Designing a nanobody against a Hymenobacter lipocalin-like protein

The target is a lipocalin-like domain-containing protein from Hymenobacter, and the sequence used may be just one domain of it.

Target sequence: MKVLSYASLVLAATLFSACAKQDVAPEQASVVGSWQWQSSFCGWGGASSPATTGTSRQLLIGADGQAKMLENGVLRYTTPYVLSRHTSRLKNQEADFITFTAQQREYMVELNLQTRTLSLADDAYDGCSETYASANL

The site spans a set of strands bearing hydrophobic residues such as M69, F100 and Y107 and charged ones such as R57 and E130. It also takes in loops around W44 and D126.

The binder is a 118-residue nanobody, which starts as: QVQLQESGGGLVQAGGSLRLSCAASGSTSGIDGYGWYRQAPGKEREFVAAILGDGSTNYADSVKGRFTISRDNAKNTVYLQMNSLKPEDTAVYYCAVGKYEFFYRLYWGQGTQVTVSS

Here is the predicted structure of the unmutated complex.
């Protein structure tokens, strides 16, 4: 079982005392967490994975607006990130996006809450996608 | 970043063979896979063959049994041996590498022309 209650009750609660609207976007809260890399797919007729590469990867998306990538437990990259919502070229409808600003790269982001998986994909026909599973519950 | 140079294309009669090469240079750390795609005039680019980091290979159905992909990791080079060539194999052939940076991405070469005459 789990637990919980972080001291998240601190100062932020007082800022909402009289405001009509909120500020924490649901999609930012949903992507925050620790995500274990499961596969990458770019149309090779197969996917790359920890089994095919011998490498584990963990994507940490922090509530502080920073994302980190660990490879085999070693921190390799840190970047600020920004969430946005705009029309997808592939879907021709609004979609959620994450931009990793140090890499200047934007990805369509999709969450599946039933399977607790995160998908990050290029918004392009011949692009790549990566799938991650929640590492912490 | 990573630079890819294809070679080995040309004109060949049907039934003949060619061997394509693609050398990767520059920022080559993180390369995990090599592949070949092709694009005939008026068509979309299509997958031909790939060899991944564990050595496994995948081929498009249209080339199985005729084409063989291989690599030389010491030279960061991938090869495509193309046998029993047919006129419908005529296309620009693009080398691709799969590379891990923050995320896994494909990088593409400039392409080399293969023309198979009947």
């Amino acid at each position: 079982m789990k637990v919980l209650s972080y001291a998240s009750l601190v100062l932020a609660a007082t800022l909402f005392s009289a405001c009509a609207k909120q500020d924490v976007a649901p999609e930012q809260a949903s992507v925050v967490g620790s995500w274990q890399w499961q596969s990458s797919f770019c149309g090779w007729g197969g996917a790359s994975s920890p089994a095919t590469t011998g490498t584990s990867r963990q994507l940490l998306i922090g509530a502080d607006g920073q994302a980190k990538m660990l490879e085999n437990g070693v921190l390799r990259y840190t970047t600020p990130y920004v969430l946005s919502r705009h029309t997808s070229r592939l879907k021709n409808q609004e979609a959620d996006f994450i931009t990793f600003t140090a890499q200047q790269r934007e990805y369509m982001v999709e969450l599946n809450l039933q399977t607790r998986t995160l998908s990050l994909a290029d918004d392009a026909y011949d692009g790549c996608s990566e799938t991650y599973a929640s590492a912490n519950l | 970043q990573v630079q890819l140079q294809e070679s080995g294309g040309g004109l060949v009669q049907a039934g003949g063979s060619l061997r394509l090469s693609c050398a990767a240079s520059g920022s080559t750390s993180g390369i995990d896979g090599y592949g070949w795609y092709r694009q005939a005039p008026g068509k979309e680019r299509e997958f031909v063959a790939a060899i991944l980091g564990d050595g496994s290979t995948n081929y498009a159905d249209s080339v199985k049994g005729r084409f063989t992909i291989s690599r030389d990791n010491a030279k960061n080079t991938v090869y495509l041996q193309m046998n029993s060539l047919k006129p419908e194999d005529t296309a620009v052939y693009y080398c691709a590498v799969g590379k891990y940076e923050f995320f896994y991405r494909l990088y593409w070469g400039q392409g080399t022309q293969v023309t198979v005459s009947s």

Residues are numbered sequentially along each chain, not by an antibody scheme. Every structure and every effect on binding described here is computed, not measured. Each variant is built on the baseline, the best design up to that point, and compared with it. Mutations are always in the binder.

What does G35K do in CDR1?

Result: A large predicted loss. The binder's G35 only grazes target W44, and with lysine there the complex cannot be modelled reliably. Glycine has no side chain, so a long, charged replacement may simply not fit. The starting design remains the baseline.

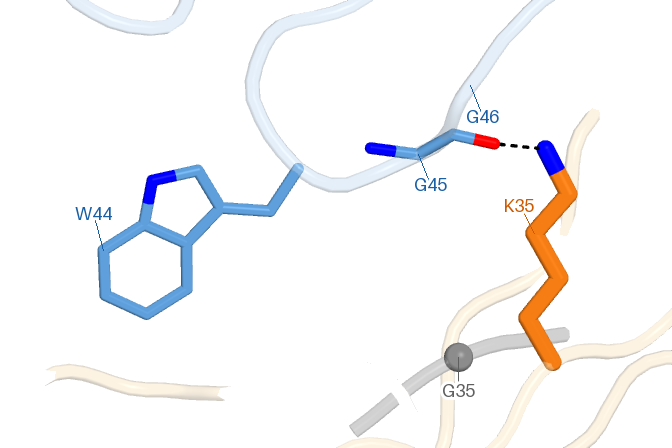
G35K near target W44, G45 and G46, with the old side chain gray, the new one orange and target residues blue. These views use one predicted model apiece and draw its polar contacts as dashes; only those that persist from model to model count as bonds in the text.

How does N58L+L106F, in CDR2 and CDR3, compare?

Result: The predicted loss is large, and the pair is dropped. In the baseline, binder N58 rests against target G45, and binder L106 against target C42 and W44. The variant has no dependable pose. Losing a polar group or adding a bulky ring could disturb the fit around this loop, but the two cannot be separated.

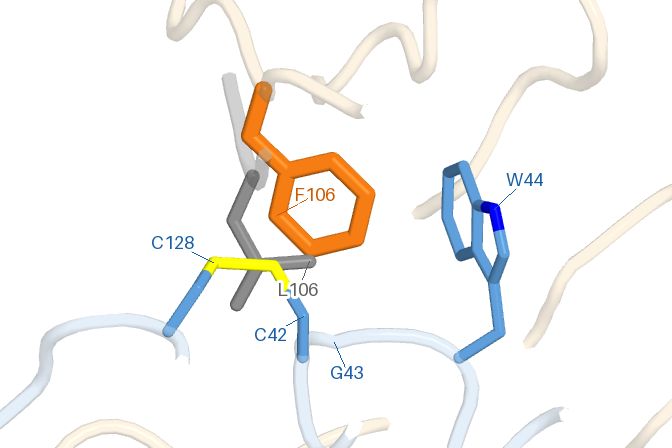
L106F beside target C42, G43, W44 and C128.

What about G35L?

Result: It gives a large predicted loss, so glycine stays. The light contact with target W44 again gives way to an uncertain pose. Leucine is uncharged, which suggests that size is the difficulty at this position.

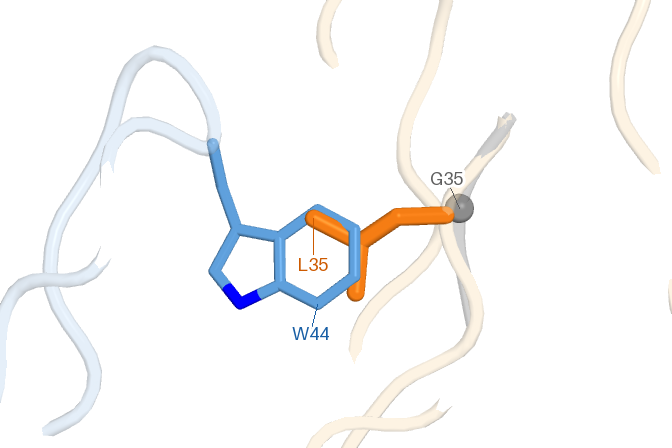
G35L near target W44, with the variant overlaid on the baseline pose.

What happens with R105V in CDR3?

Result: A large loss is predicted, and arginine is kept. The binder's R105 lies against the target's own R105, placing two positive charges together. Valine removes that apparent repulsion, yet no convincing pose emerges. The arginine may contribute through packing or by shaping CDR3, though the contacts do not settle this.

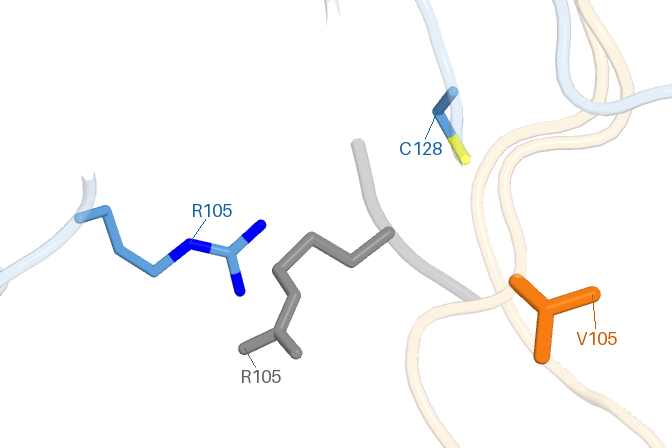
R105V near target R105 and C128, with the variant overlaid on the baseline pose.

How does G98R in CDR3 fare?

Result: A predicted gain makes this the new baseline. Glycine scarcely reached target W44, whereas arginine lies against C42 and W44 and hydrogen-bonds to S48. Its long chain and polar tip probably fill unused space along the loop. Binder Y100 also gains hydrogen bonds to target R57 and E71, while binder D32 loses its bond to S48 and binder Y37 its bond to the C42 backbone.

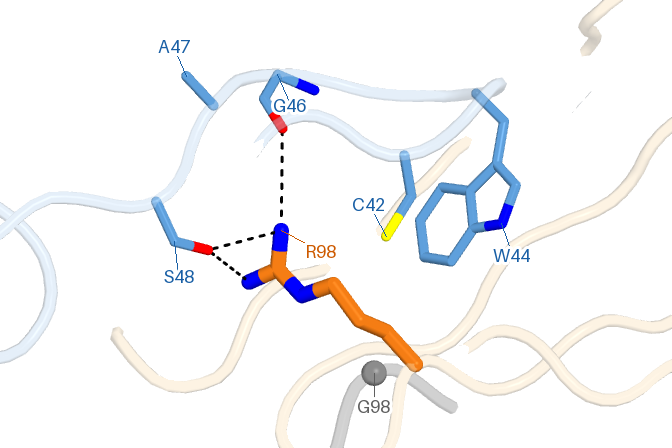
G98R with target C42, W44, G46, A47 and S48.

What is the effect of Y34M in CDR1?

Result: Predicted binding is essentially unchanged, and the baseline stands. Tyrosine and methionine both just brush target W44, so this side chain seems to contribute little. A backbone hydrogen bond from binder F102 to target R57 disappears without evident cost.

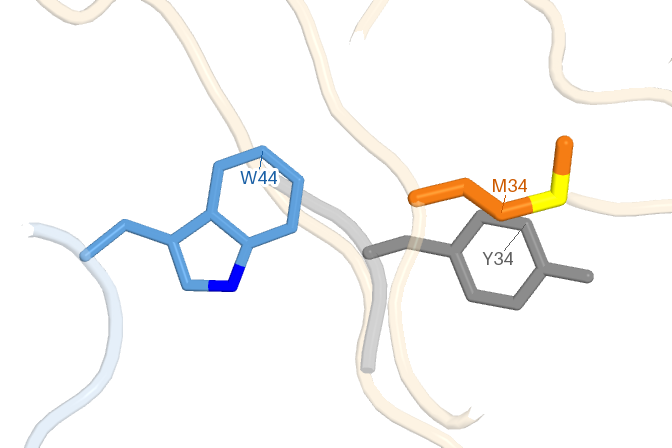
Y34M near target W44.

What comes of G35Y+D54G, in CDR1 and CDR2?

Result: The pair brings a predicted loss and is set aside. The original residues lightly touched target W44 and T52, respectively, and neither replacement holds a steady contact. The binder shifts, forming salt bridges from its D32 to target R76 and from its R98 to target E71. However, binder Y37 and F47 come off W44, and R98 leaves C42. Crowding at position 35 would fit the earlier variants, though D54G may contribute.

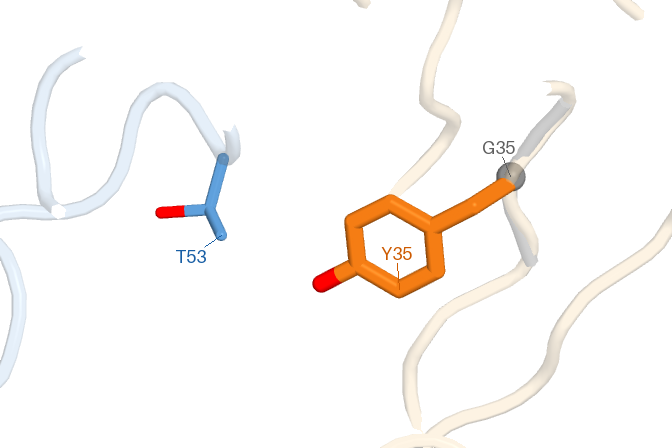
G35Y near target T53, with the baseline binder overlaid on the variant's pose.

How does CDR3 respond to F102L+F103L?

Result: There is no clear predicted gain or loss, and the pair is not adopted. Both phenylalanines sit on the target's hydrophobic patch. Leucine at 102 keeps target M69, Y77, F100 and Q103 but loses T79 and the backbone bond to R57. Leucine at 103 keeps F100, Y107, L120 and E130 but loses M69. Smaller hydrophobic side chains apparently cover enough of this surface.

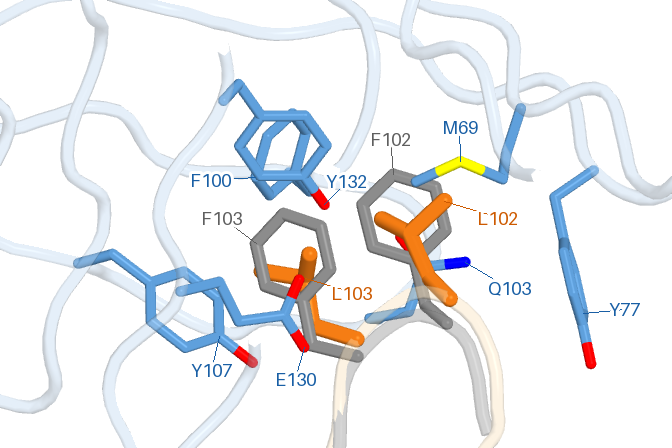
F102L+F103L among target M69, Y77, F100, Q103, Y107, E130 and Y132.

What does Y104E+L106K do in CDR3?

Result: The prediction stays about level, so the baseline is retained. Glutamate at 104 gives up tyrosine's packing on target W37 and S48, but keeps S40 and the backbone hydrogen bond to E130. Lysine at 106 preserves leucine's contacts with target C42 and W44, reaches G127 and C128, and hydrogen-bonds to the backbones of C42 and D126. Both positions may tolerate charge, or the effects may cancel.

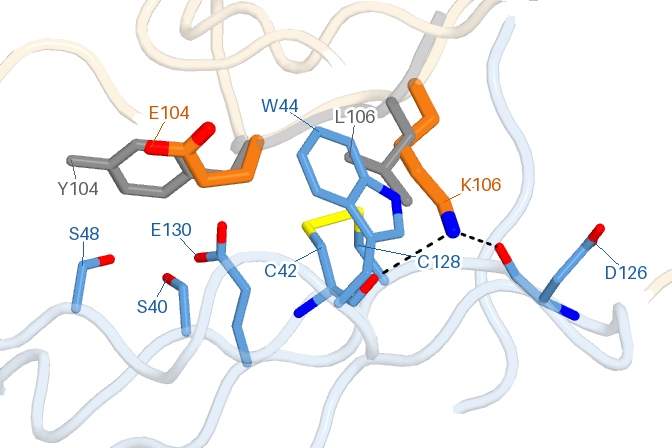
Y104E+L106K with target S40, C42, W44, S48, D126, C128 and E130.

And L52D+F103L, in CDR2 and CDR3?

Result: This is a large predicted gain, and both mutations enter the baseline. Leucine at 52 hardly met target W44, while aspartate hydrogen-bonds to it, as suits a carboxylate near a tryptophan's ring NH. Binder R98 also gains bonds to the backbones of target C42 and W44. Position 103 loses target M69, F100 and L120, keeping Y107 and E130. The improved hydrogen bonding around the loop is the likelier cause, but neither mutation is tested alone.

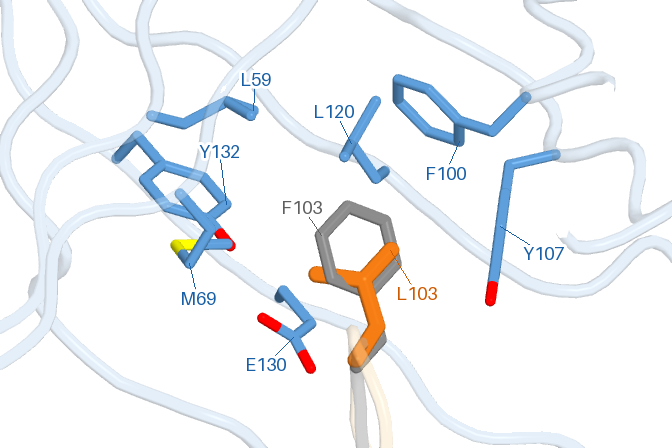
F103L with target L59, M69, F100, Y107, L120, E130 and Y132.

What follows from Y100F+Y104R in CDR3?

Result: Little changes in predicted binding, and both tyrosines stay. Lacking the hydroxyl, position 100 loses its hydrogen bonds to target R57 and E71 and instead packs against T55 and R57. Arginine at 104 swaps a bond to target R57 for one to S48, retaining contact with C42 and the backbone bond to E130. New backbone bonds from binder E101 and F102 to R57 may compensate.

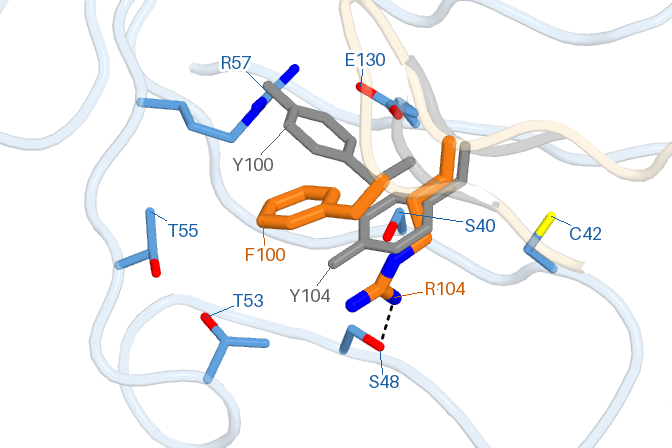
Y100F+Y104R with target S40, C42, S48, T53, T55, R57 and E130.

How does R98N compare?

Result: It produces a predicted loss and is not carried forward. Asparagine still touches target C42, but loses arginine's packing on W44 and its hydrogen bonds to the C42 and W44 backbones. Like the original glycine, it is probably too short to do both jobs. New bonds from binder D32 and Y37 to the loop do not appear to make up the difference.

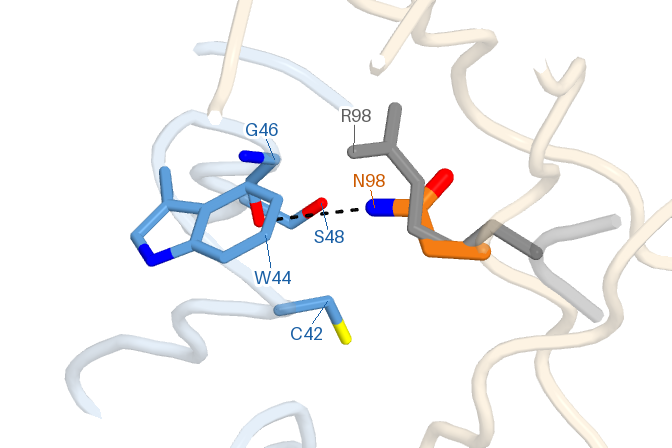
R98N beside target C42, W44, G46 and S48.

What happens with D52V+F102P, in CDR2 and CDR3?

Result: Together they give a large predicted loss, leaving the baseline as it is. Valine packs against target W44 but cannot make aspartate's hydrogen bond. Proline keeps target Y77 and Q103 while losing M69, T79 and F100, and it also constrains the backbone. Binder R98 loses its bonds to the loop backbone too. Both parts of the interface lose contacts, so either mutation could be responsible.

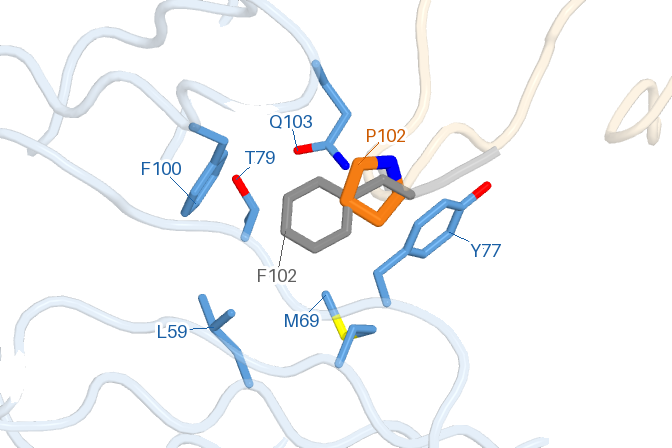
F102P with target L59, M69, Y77, T79, F100 and Q103.

What is the effect of Y34M+L103M, in CDR1 and CDR3?

Result: The pair yields a predicted gain and becomes the baseline. Position 34 still only skims target W44. Leucine at 103 touched target Y107 and E130, and methionine adds L59, M69, F100, L120 and Y132. Its longer, flexible chain seems to settle further into the hydrophobic patch. Since Y34M alone made no clear difference on an earlier baseline, L103M probably supplies the gain.

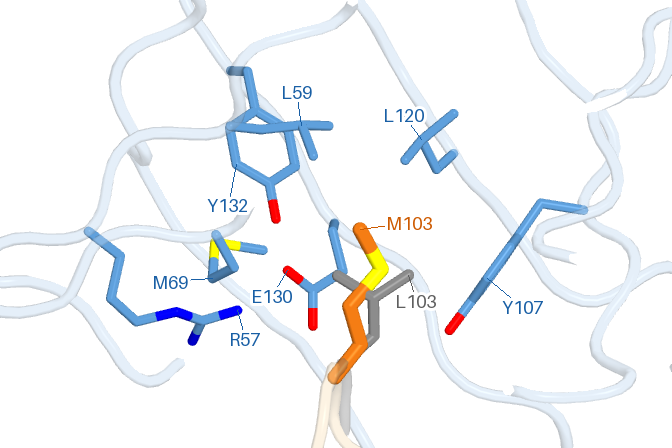
L103M among target R57, L59, M69, Y107, L120, E130 and Y132.

What does G33M do in CDR1?

Result: A large predicted loss follows, and glycine is retained. Methionine turns a glancing contact with target W44 into real packing. However, binder D52 loses its bond to W44, R98 its bond to the C42 backbone, and R45 its salt bridge to target D126. The added bulk probably displaces more useful interactions.

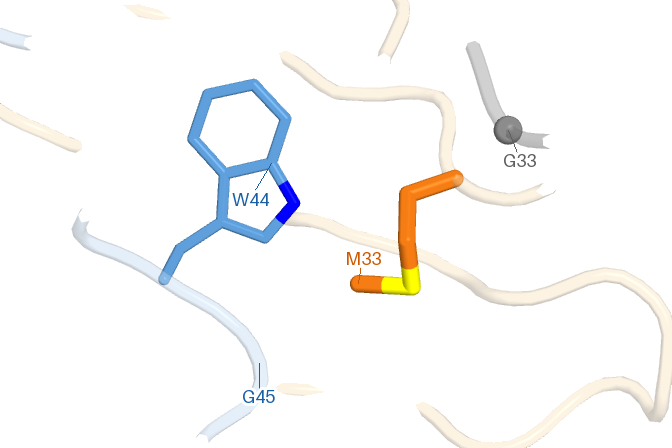
G33M beside target W44 and G45.

The best design overall carries Y34M+L52D+G98R+F103M. It shows a large predicted gain over the start, and its interface is modelled with confidence.

Final sequence: QVQLQESGGGLVQAGGSLRLSCAASGSTSGIDGMGWYRQAPGKEREFVAAIDGDGSTNYADSVKGRFTISRDNAKNTVYLQMNSLKPEDTAVYYCAVRKYEFMYRLYWGQGTQVTVSS

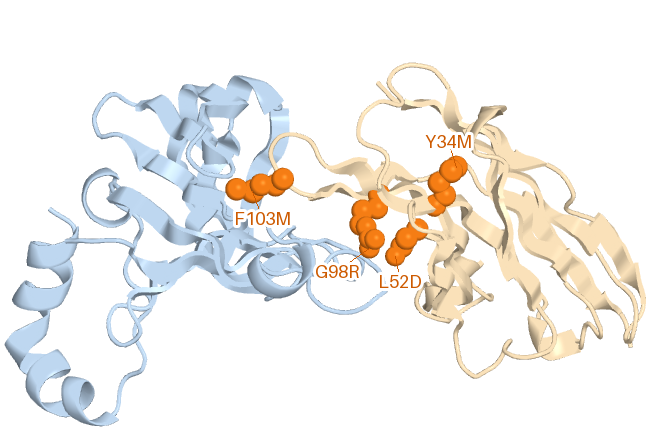
The final complex, with the target pale blue, the binder pale orange and the side chains that differ from the start as orange spheres.

What does this target want from a binder?

The predictions favor enclosing the target's W44 loop with both packing and hydrogen bonds. Binder Y37, F47, A50 and L106 supply packing, a long arginine at 98 reaches the loop backbone, and aspartate at 52 bonds to W44. Nearby, framework R45 pairs with target D126.

On the patch around target M69, F100 and Y107, they favor hydrophobic side chains at binder 102 and 103, with phenylalanine and methionine in the best design. Binder 100, 104 and 106 accept some paired substitutions, and position 104 keeps its backbone bond to target E130 through them. Position 34 appears permissive.

The predictions argue against replacing the binder's glycines at 33 and 35 with bulky residues, shortening R98, or exchanging R105 for valine despite its like-charged neighbor. N58L+L106F and D52V+F102P are also disfavored as pairs. Added contact is expected to help most when it leaves the hold on the W44 loop intact.